Nanobody design against ThiS

The target is the bacterial thiamine biosynthesis protein ThiS: MRIKVNGKLEEVEDNMRLLDLLKEKNIRIEAVVVELNGKILEKAELKDVVLKEGDEIEFLYYMGGGTEL

The starting nanobody, numbered sequentially along its chain: QVQLVESGGGLVQAGGSLRLSCGASGTGIIPLVMGWYRQASGKQRELVASINIRGRTNYADSVKGRFTISRDNAKNTVYLQMNSLKPEDTAVYYCKAYIFVGGPADPYWGQGTQVTVSS

Structure prediction before any mutation:
Amino acid sequence: MRIKVNGKLEEVEDNMRLLDLLKEKNIRIEAVVVELNGKILEKAELKDVVLKEGDEIEFLYYMGGGTEL
Amino acid sequence: QVQLVESGGGLVQAGGSLRLSCGASGTGIIPLVMGWYRQASGKQRELVASINIRGRTNYADSVKGRFTISRDNAKNTVYLQMNSLKPEDTAVYYCKAYIFVGGPADPYWGQGTQVTVSS
């Protein structure tokens, strides 16, 4: 299925879990703010999210030095 | 210590405009998301608009086309331009931000500013 992550199209497995995507991208849960389709997810909500075709995700975190943000 | 300070609320006639401002202050802060929520008397607090550090915006359907959110990252400040105001826009408007300060990016709230739209 196709999703958008930080404005870029990505192909992922169908029914991919949000936590698995974070792990794949090596993003620490304690350091990230996640927006899913314009809604900010609370930390406790992250474990229950299964991604769908056309989902738009923003992973927001500070890396110092102005990385992809 | 992180503080959010709102300004720009007040009384305005229907069809009028107001501009809200919210400045985030504190040492070493990075506001990842800033936005506005509102609460009318007897109702639940609802999202009005948000803008993230990448510039992506989100609006409640009830304000699309009338309200515009923007931010000045150099000043850690978010603005809400409210045009074509209606009596149903009457509420306390709260600034909210998710702010990184060297640890988890926690949510912070302002104290709120009253907006009253008279007919």

All structures and binding outcomes here are computed predictions, and none has been measured.

If the binder is given I29Y, it is predicted to bind the target better. I29 in CDR1 has no stable contact, whereas the tyrosine rests against target Y62 and G66. The pose shifts, and binder I30 and L32 gain backbone hydrogen bonds to Y62, although I30 stops packing there. The larger ring probably helps seat CDR1 on this target loop. This design becomes the incumbent, on which further changes are made.

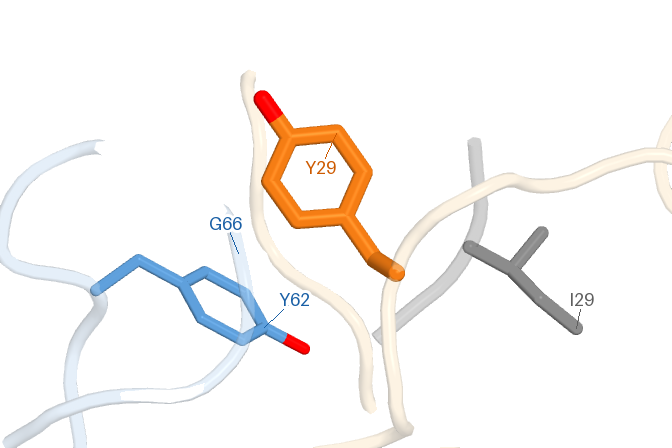
I29Y beside target Y62 and G66, with the old side chain gray, the new one orange and target residues blue. Throughout, dashed lines are the polar contacts of just the one model drawn; the text follows the consensus of the predictions, so the two can differ.

Bottom line on D106T: predicted binding is about the same. Neither side chain at this CDR3 position holds on to the target, which may be why removing the charge matters little despite some rearranged contacts elsewhere. The change is not kept.

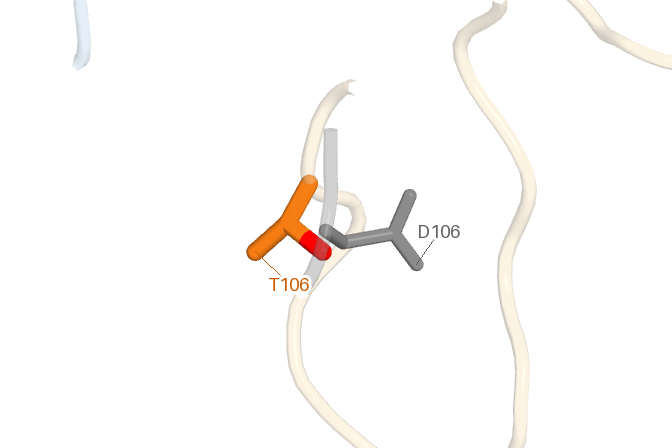
D106T, with no target residue near enough to draw.

L32R/R54N in the binder is predicted to strongly disfavor binding. In the incumbent, L32 lies against target V33, L60, Y61 and Y62, while R54 in CDR2 forms a salt bridge with target E58 and a hydrogen bond to the backbone of N6. The variant has no reliable pose. A charge on a hydrophobic patch and a lost salt bridge are both plausible causes, and the incumbent stays.

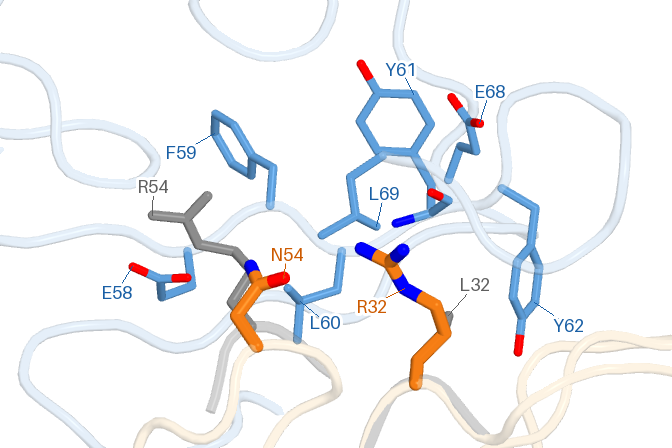
L32R/R54N laid onto the incumbent's pose, near target E58, L60, Y61 and Y62.

Given Y98R/F100L, the binder is expected to bind worse. In CDR3, Y98 covers target V33 and I40; the arginine keeps V33 but trades I40 for a salt bridge with E42. Leucine at binder position 100 keeps target A31, V32 and V33 but loses K43. The new charge pair apparently cannot make up for the aromatic packing, and both changes are dropped.

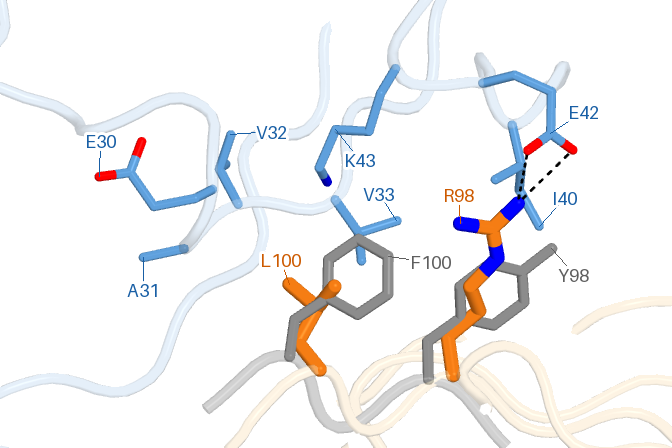
Y98R/F100L with target A31, V32, V33, I40, E42 and K43.

Bottom line on R54Q/N58L: poorer predicted binding. The glutamine only grazes target E58 and L60, without the arginine's salt bridge or its bond to N6. Binder N58, also in CDR2, hydrogen-bonds to the backbone of target G38, while leucine leans on K39 instead. Either loss of polar contacts could be responsible, and the incumbent stands.

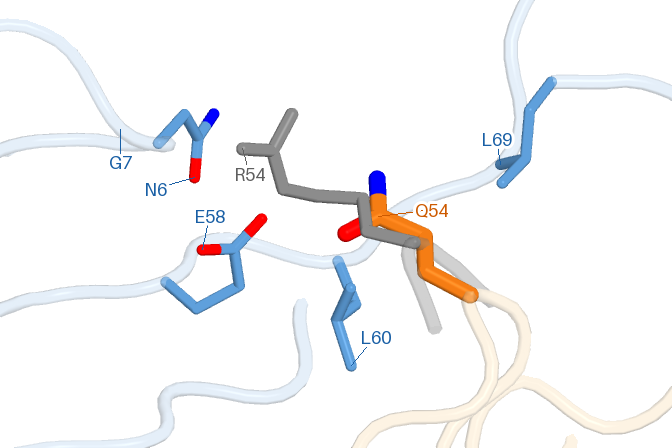
R54Q with target N6, E58 and L60.

Y29I/G102R is predicted to disfavor binding. Restoring isoleucine removes the ring from target Y62 and G66, and the backbone bonds from binder I30 and L32 to Y62 also go. Position 102 in CDR3 has no lasting contact as either residue, so the reversal of the first trial is the likelier cause. Y29 and G102 stay.

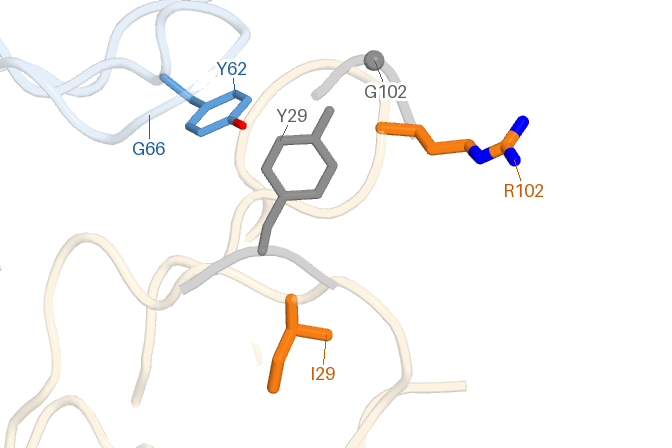
Y29I/G102R with target Y62 and G66.

If the binder is given L32K/R56H, it is predicted to bind far worse. Lysine puts a charge where L32 meets the hydrophobic patch, and histidine replaces a CDR2 arginine that pairs with target E56 and E58. No dependable pose emerges, so the cause is uncertain, though the result resembles the trial containing L32R. Neither change is kept.

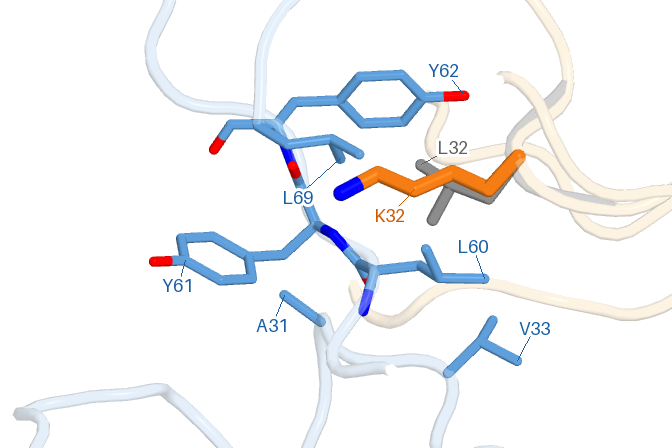
L32K laid onto the incumbent's pose, near target V33, L60, Y61 and Y62.

Bottom line on V33K/R54K: much poorer predicted binding. Binder V33 in CDR1 touches the target's own V33, a nonpolar setting that may suit lysine badly. At binder position 54, lysine keeps the charge but lacks arginine's broad hydrogen-bonding group. The variant cannot be placed with confidence, so these explanations are tentative, and the pair is discarded.

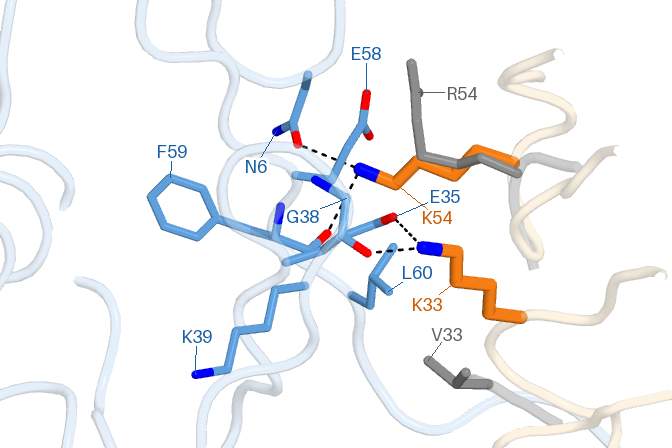
V33K/R54K with target N6, E35, E58 and L60.

Y29N/L32M within CDR1 is expected to disfavor binding. Asparagine still reaches target Y62 but not G66. Methionine covers the same hydrophobic residues as leucine, yet the backbone bond from this position to Y62 disappears. CDR1 may fit less snugly through either change, and the incumbent remains.

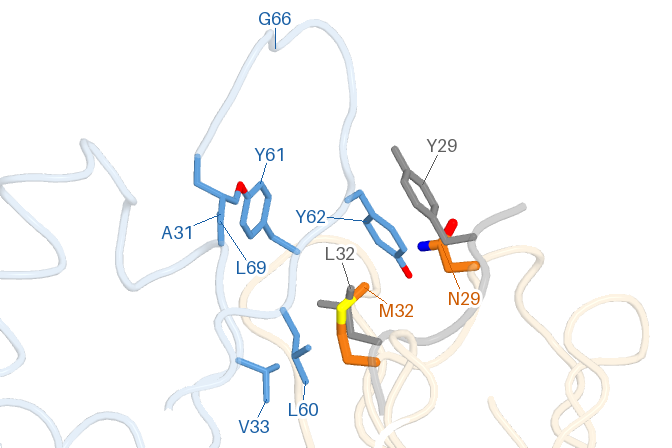
Y29N/L32M with target V33, L60, Y61, Y62 and G66.

With V33L/Y98H, the binder is predicted to bind worse. The leucine adds contact with target I40, while the smaller histidine ring loses it, and binder L32 loses its backbone bond to target Y62. As with Y98R, a replacement for the tyrosine fails to span both target V33 and I40, which may matter. The pair is dropped.

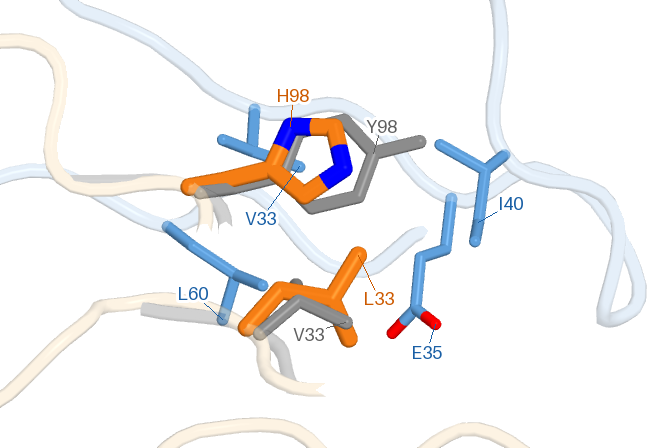
V33L/Y98H with target V33, E35, I40 and L60.

Bottom line on V33L/R56N: predicted binding is essentially unaffected. Leucine extends its packing to target E35, I40 and L60, while asparagine replaces the salt bridges to target E56 and E58 with a hydrogen bond to E58. The effects may cancel or both be small, which casts suspicion on Y98H in the previous trial. The incumbent is retained.

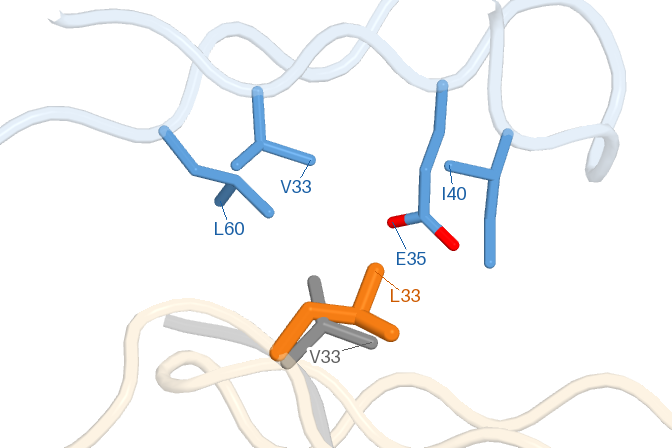
V33L with target V33, E35, I40 and L60.

S50M within CDR2 is predicted to disfavor binding. Serine only brushes target I40, and methionine packs against it. However, binder N58 stops packing on target G38, and binder I99 loses a backbone bond to target Y62. The added bulk may push other contacts out of place, so serine stays.

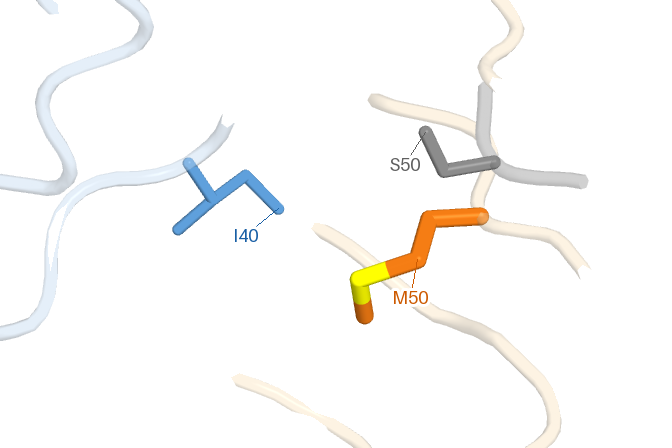
S50M beside target I40.

If the binder is given N52V, it is expected to bind worse. N52 in CDR2 hydrogen-bonds to target E35 and lies against L60; valine keeps only the L60 contact. Nearby, binder R54 loses packing on target N6 and L60. Salt bridges gained elsewhere do not compensate, suggesting that this acidic strand surface needs a polar partner. N52 is retained.

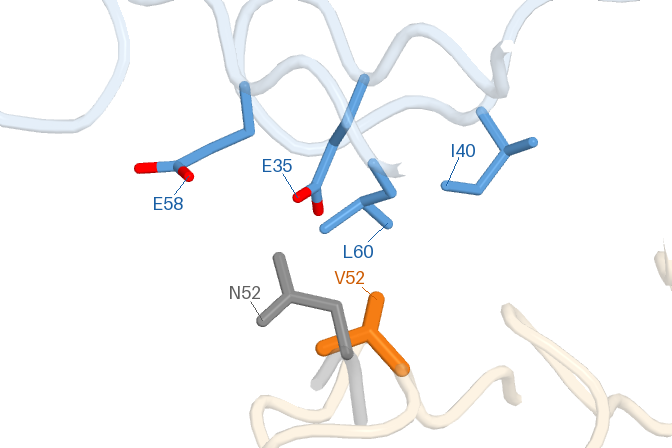
N52V with target E35, I40, E58 and L60.

Bottom line on P31V/R54N: much poorer predicted binding. P31 in CDR1 skims target Y62, and valine makes no stable contact. Asparagine at 54 offers only a hydrogen bond to target E58. The pose shifts, and binder Y29 leaves target Y62 and G66. Proline may have shaped the loop, or arginine anchored the pose; the trial cannot separate them. Both changes are dropped.

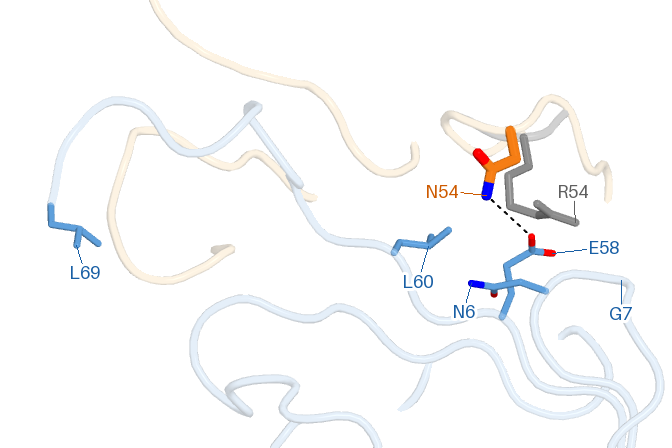
R54N with target N6, E58 and L60.

V33A/P104E in the binder is predicted to favor binding. Alanine gives up target V33 and only grazes I40, while E104 in CDR3 reaches target E30, where proline had no lasting contact. The pose shifts: binder K96 pairs with target E42, and binder R54 trades packing on target N6 and L60 for bonds to E68 and L69. Since E104 and E30 are both acidic, a reseated binder is a likelier explanation than attraction between them. Neither change can be credited alone, and both enter the incumbent.

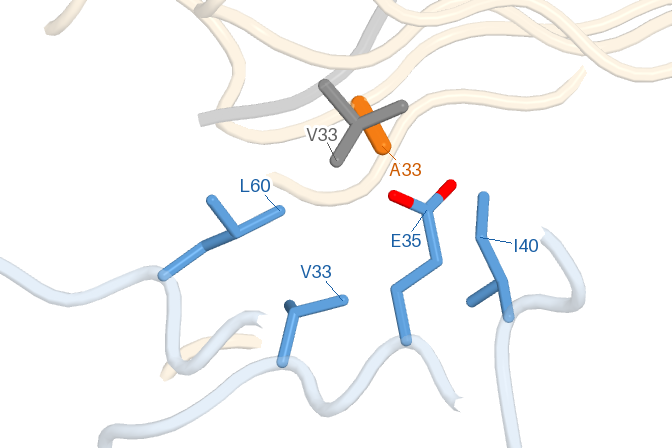
V33A with target V33, E35, I40 and L60.

Given G28T/I30S, the binder is expected to bind better. Position 28 stays off the target, and serine keeps isoleucine's backbone bond to target Y62. Between them, Y29 gains packing on target G65 and a hydrogen bond to its backbone. The changes may settle CDR1 into a better shape, outweighing salt bridges lost from binder R54 to target E68 and from binder R56 to target E58. This becomes the incumbent.

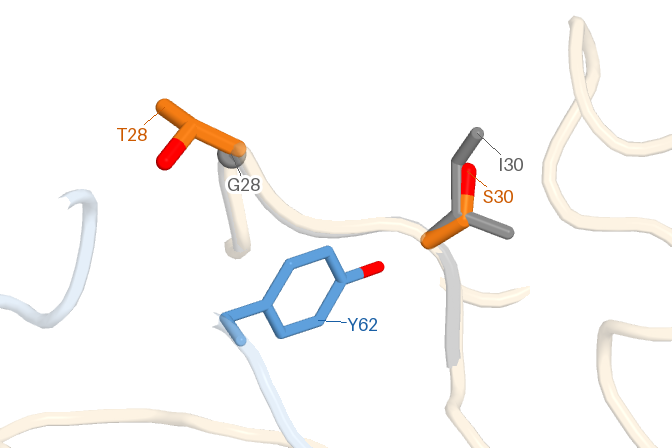
G28T/I30S beside target Y62.

Bottom line on F100L/A105D: poorer predicted binding. In CDR3, F100 now rests on target Y62, whereas leucine turns to A31, V32 and V33. Binder A105 touches target A31 and bonds through its backbone to E30 and K43. Aspartate loses all of this, perhaps repelled by E30, although F100L may share the blame. Neither is kept.

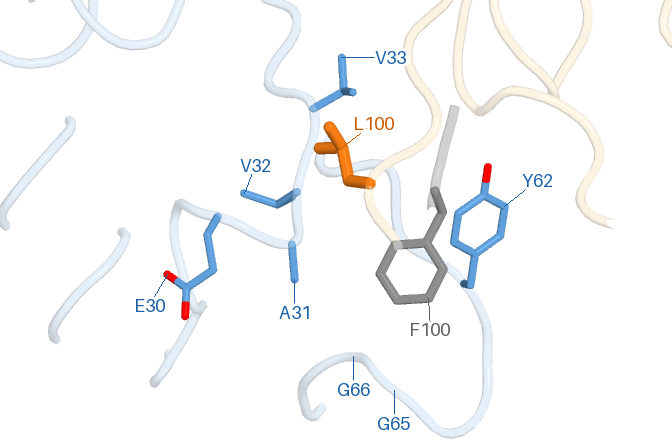
F100L with target A31, V32, V33 and Y62.

L32I within CDR1 is predicted to strongly disfavor binding. Isoleucine keeps target V33 and L60 but loses Y61 and Y62. Binder Y29 also lets go of target G65, and binder S30 loses its bond to Y62. The isomers are similarly hydrophobic, so branching close to the backbone probably spoils the fit. Leucine stays.

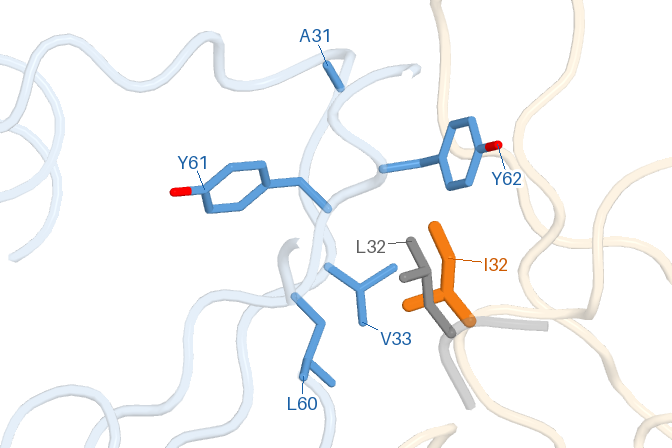
L32I with target V33, L60, Y61 and Y62.

The best design carries G28T/I29Y/I30S/V33A/P104E, has a confidently modelled interface and is predicted to bind far better than the start: QVQLVESGGGLVQAGGSLRLSCGASGTTYSPLAMGWYRQASGKQRELVASINIRGRTNYADSVKGRFTISRDNAKNTVYLQMNSLKPEDTAVYYCKAYIFVGGEADPYWGQGTQVTVSS

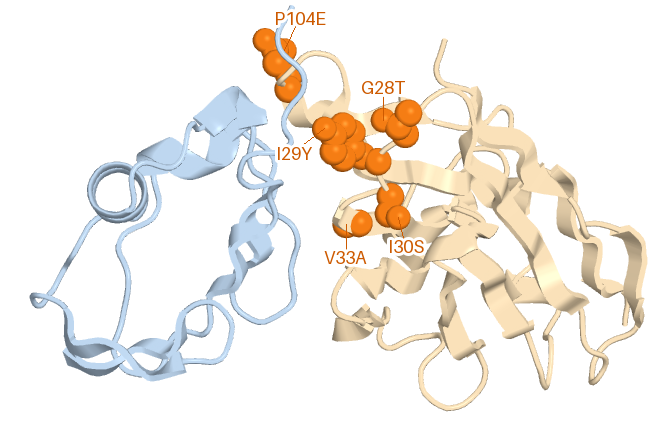
The final complex, with the target pale blue, the binder pale orange and the side chains that differ from the start as orange spheres.

The predictions favor a binder whose CDR1 fits closely around target Y62. That means leucine at 32 on target V33, L60, Y61 and Y62, tyrosine at 29 against Y62 and G65, and a backbone bond from position 30, with T28 and S30 favored as a pair. In CDR2 they favor polar side chains: N52 for target E35 and E58, R54 for N6 and L60, and N58 for the backbone of G38. Binder R56 pairs with target E56 but appears more negotiable.

In CDR3, the favored arrangement places aromatic Y98 across target V33 and I40, F100 on Y62, positive K96 opposite E42, and small A105 beside E30 and A31. Binder A33 and E104 are favored together. The predictions argue against isoleucine at 32, methionine at 50 and valine at 52, each tried alone. On the less direct evidence of paired changes, they also argue against positive charge at 32 or 33, aspartate at 105, and replacing Y29, R54, Y98 or F100.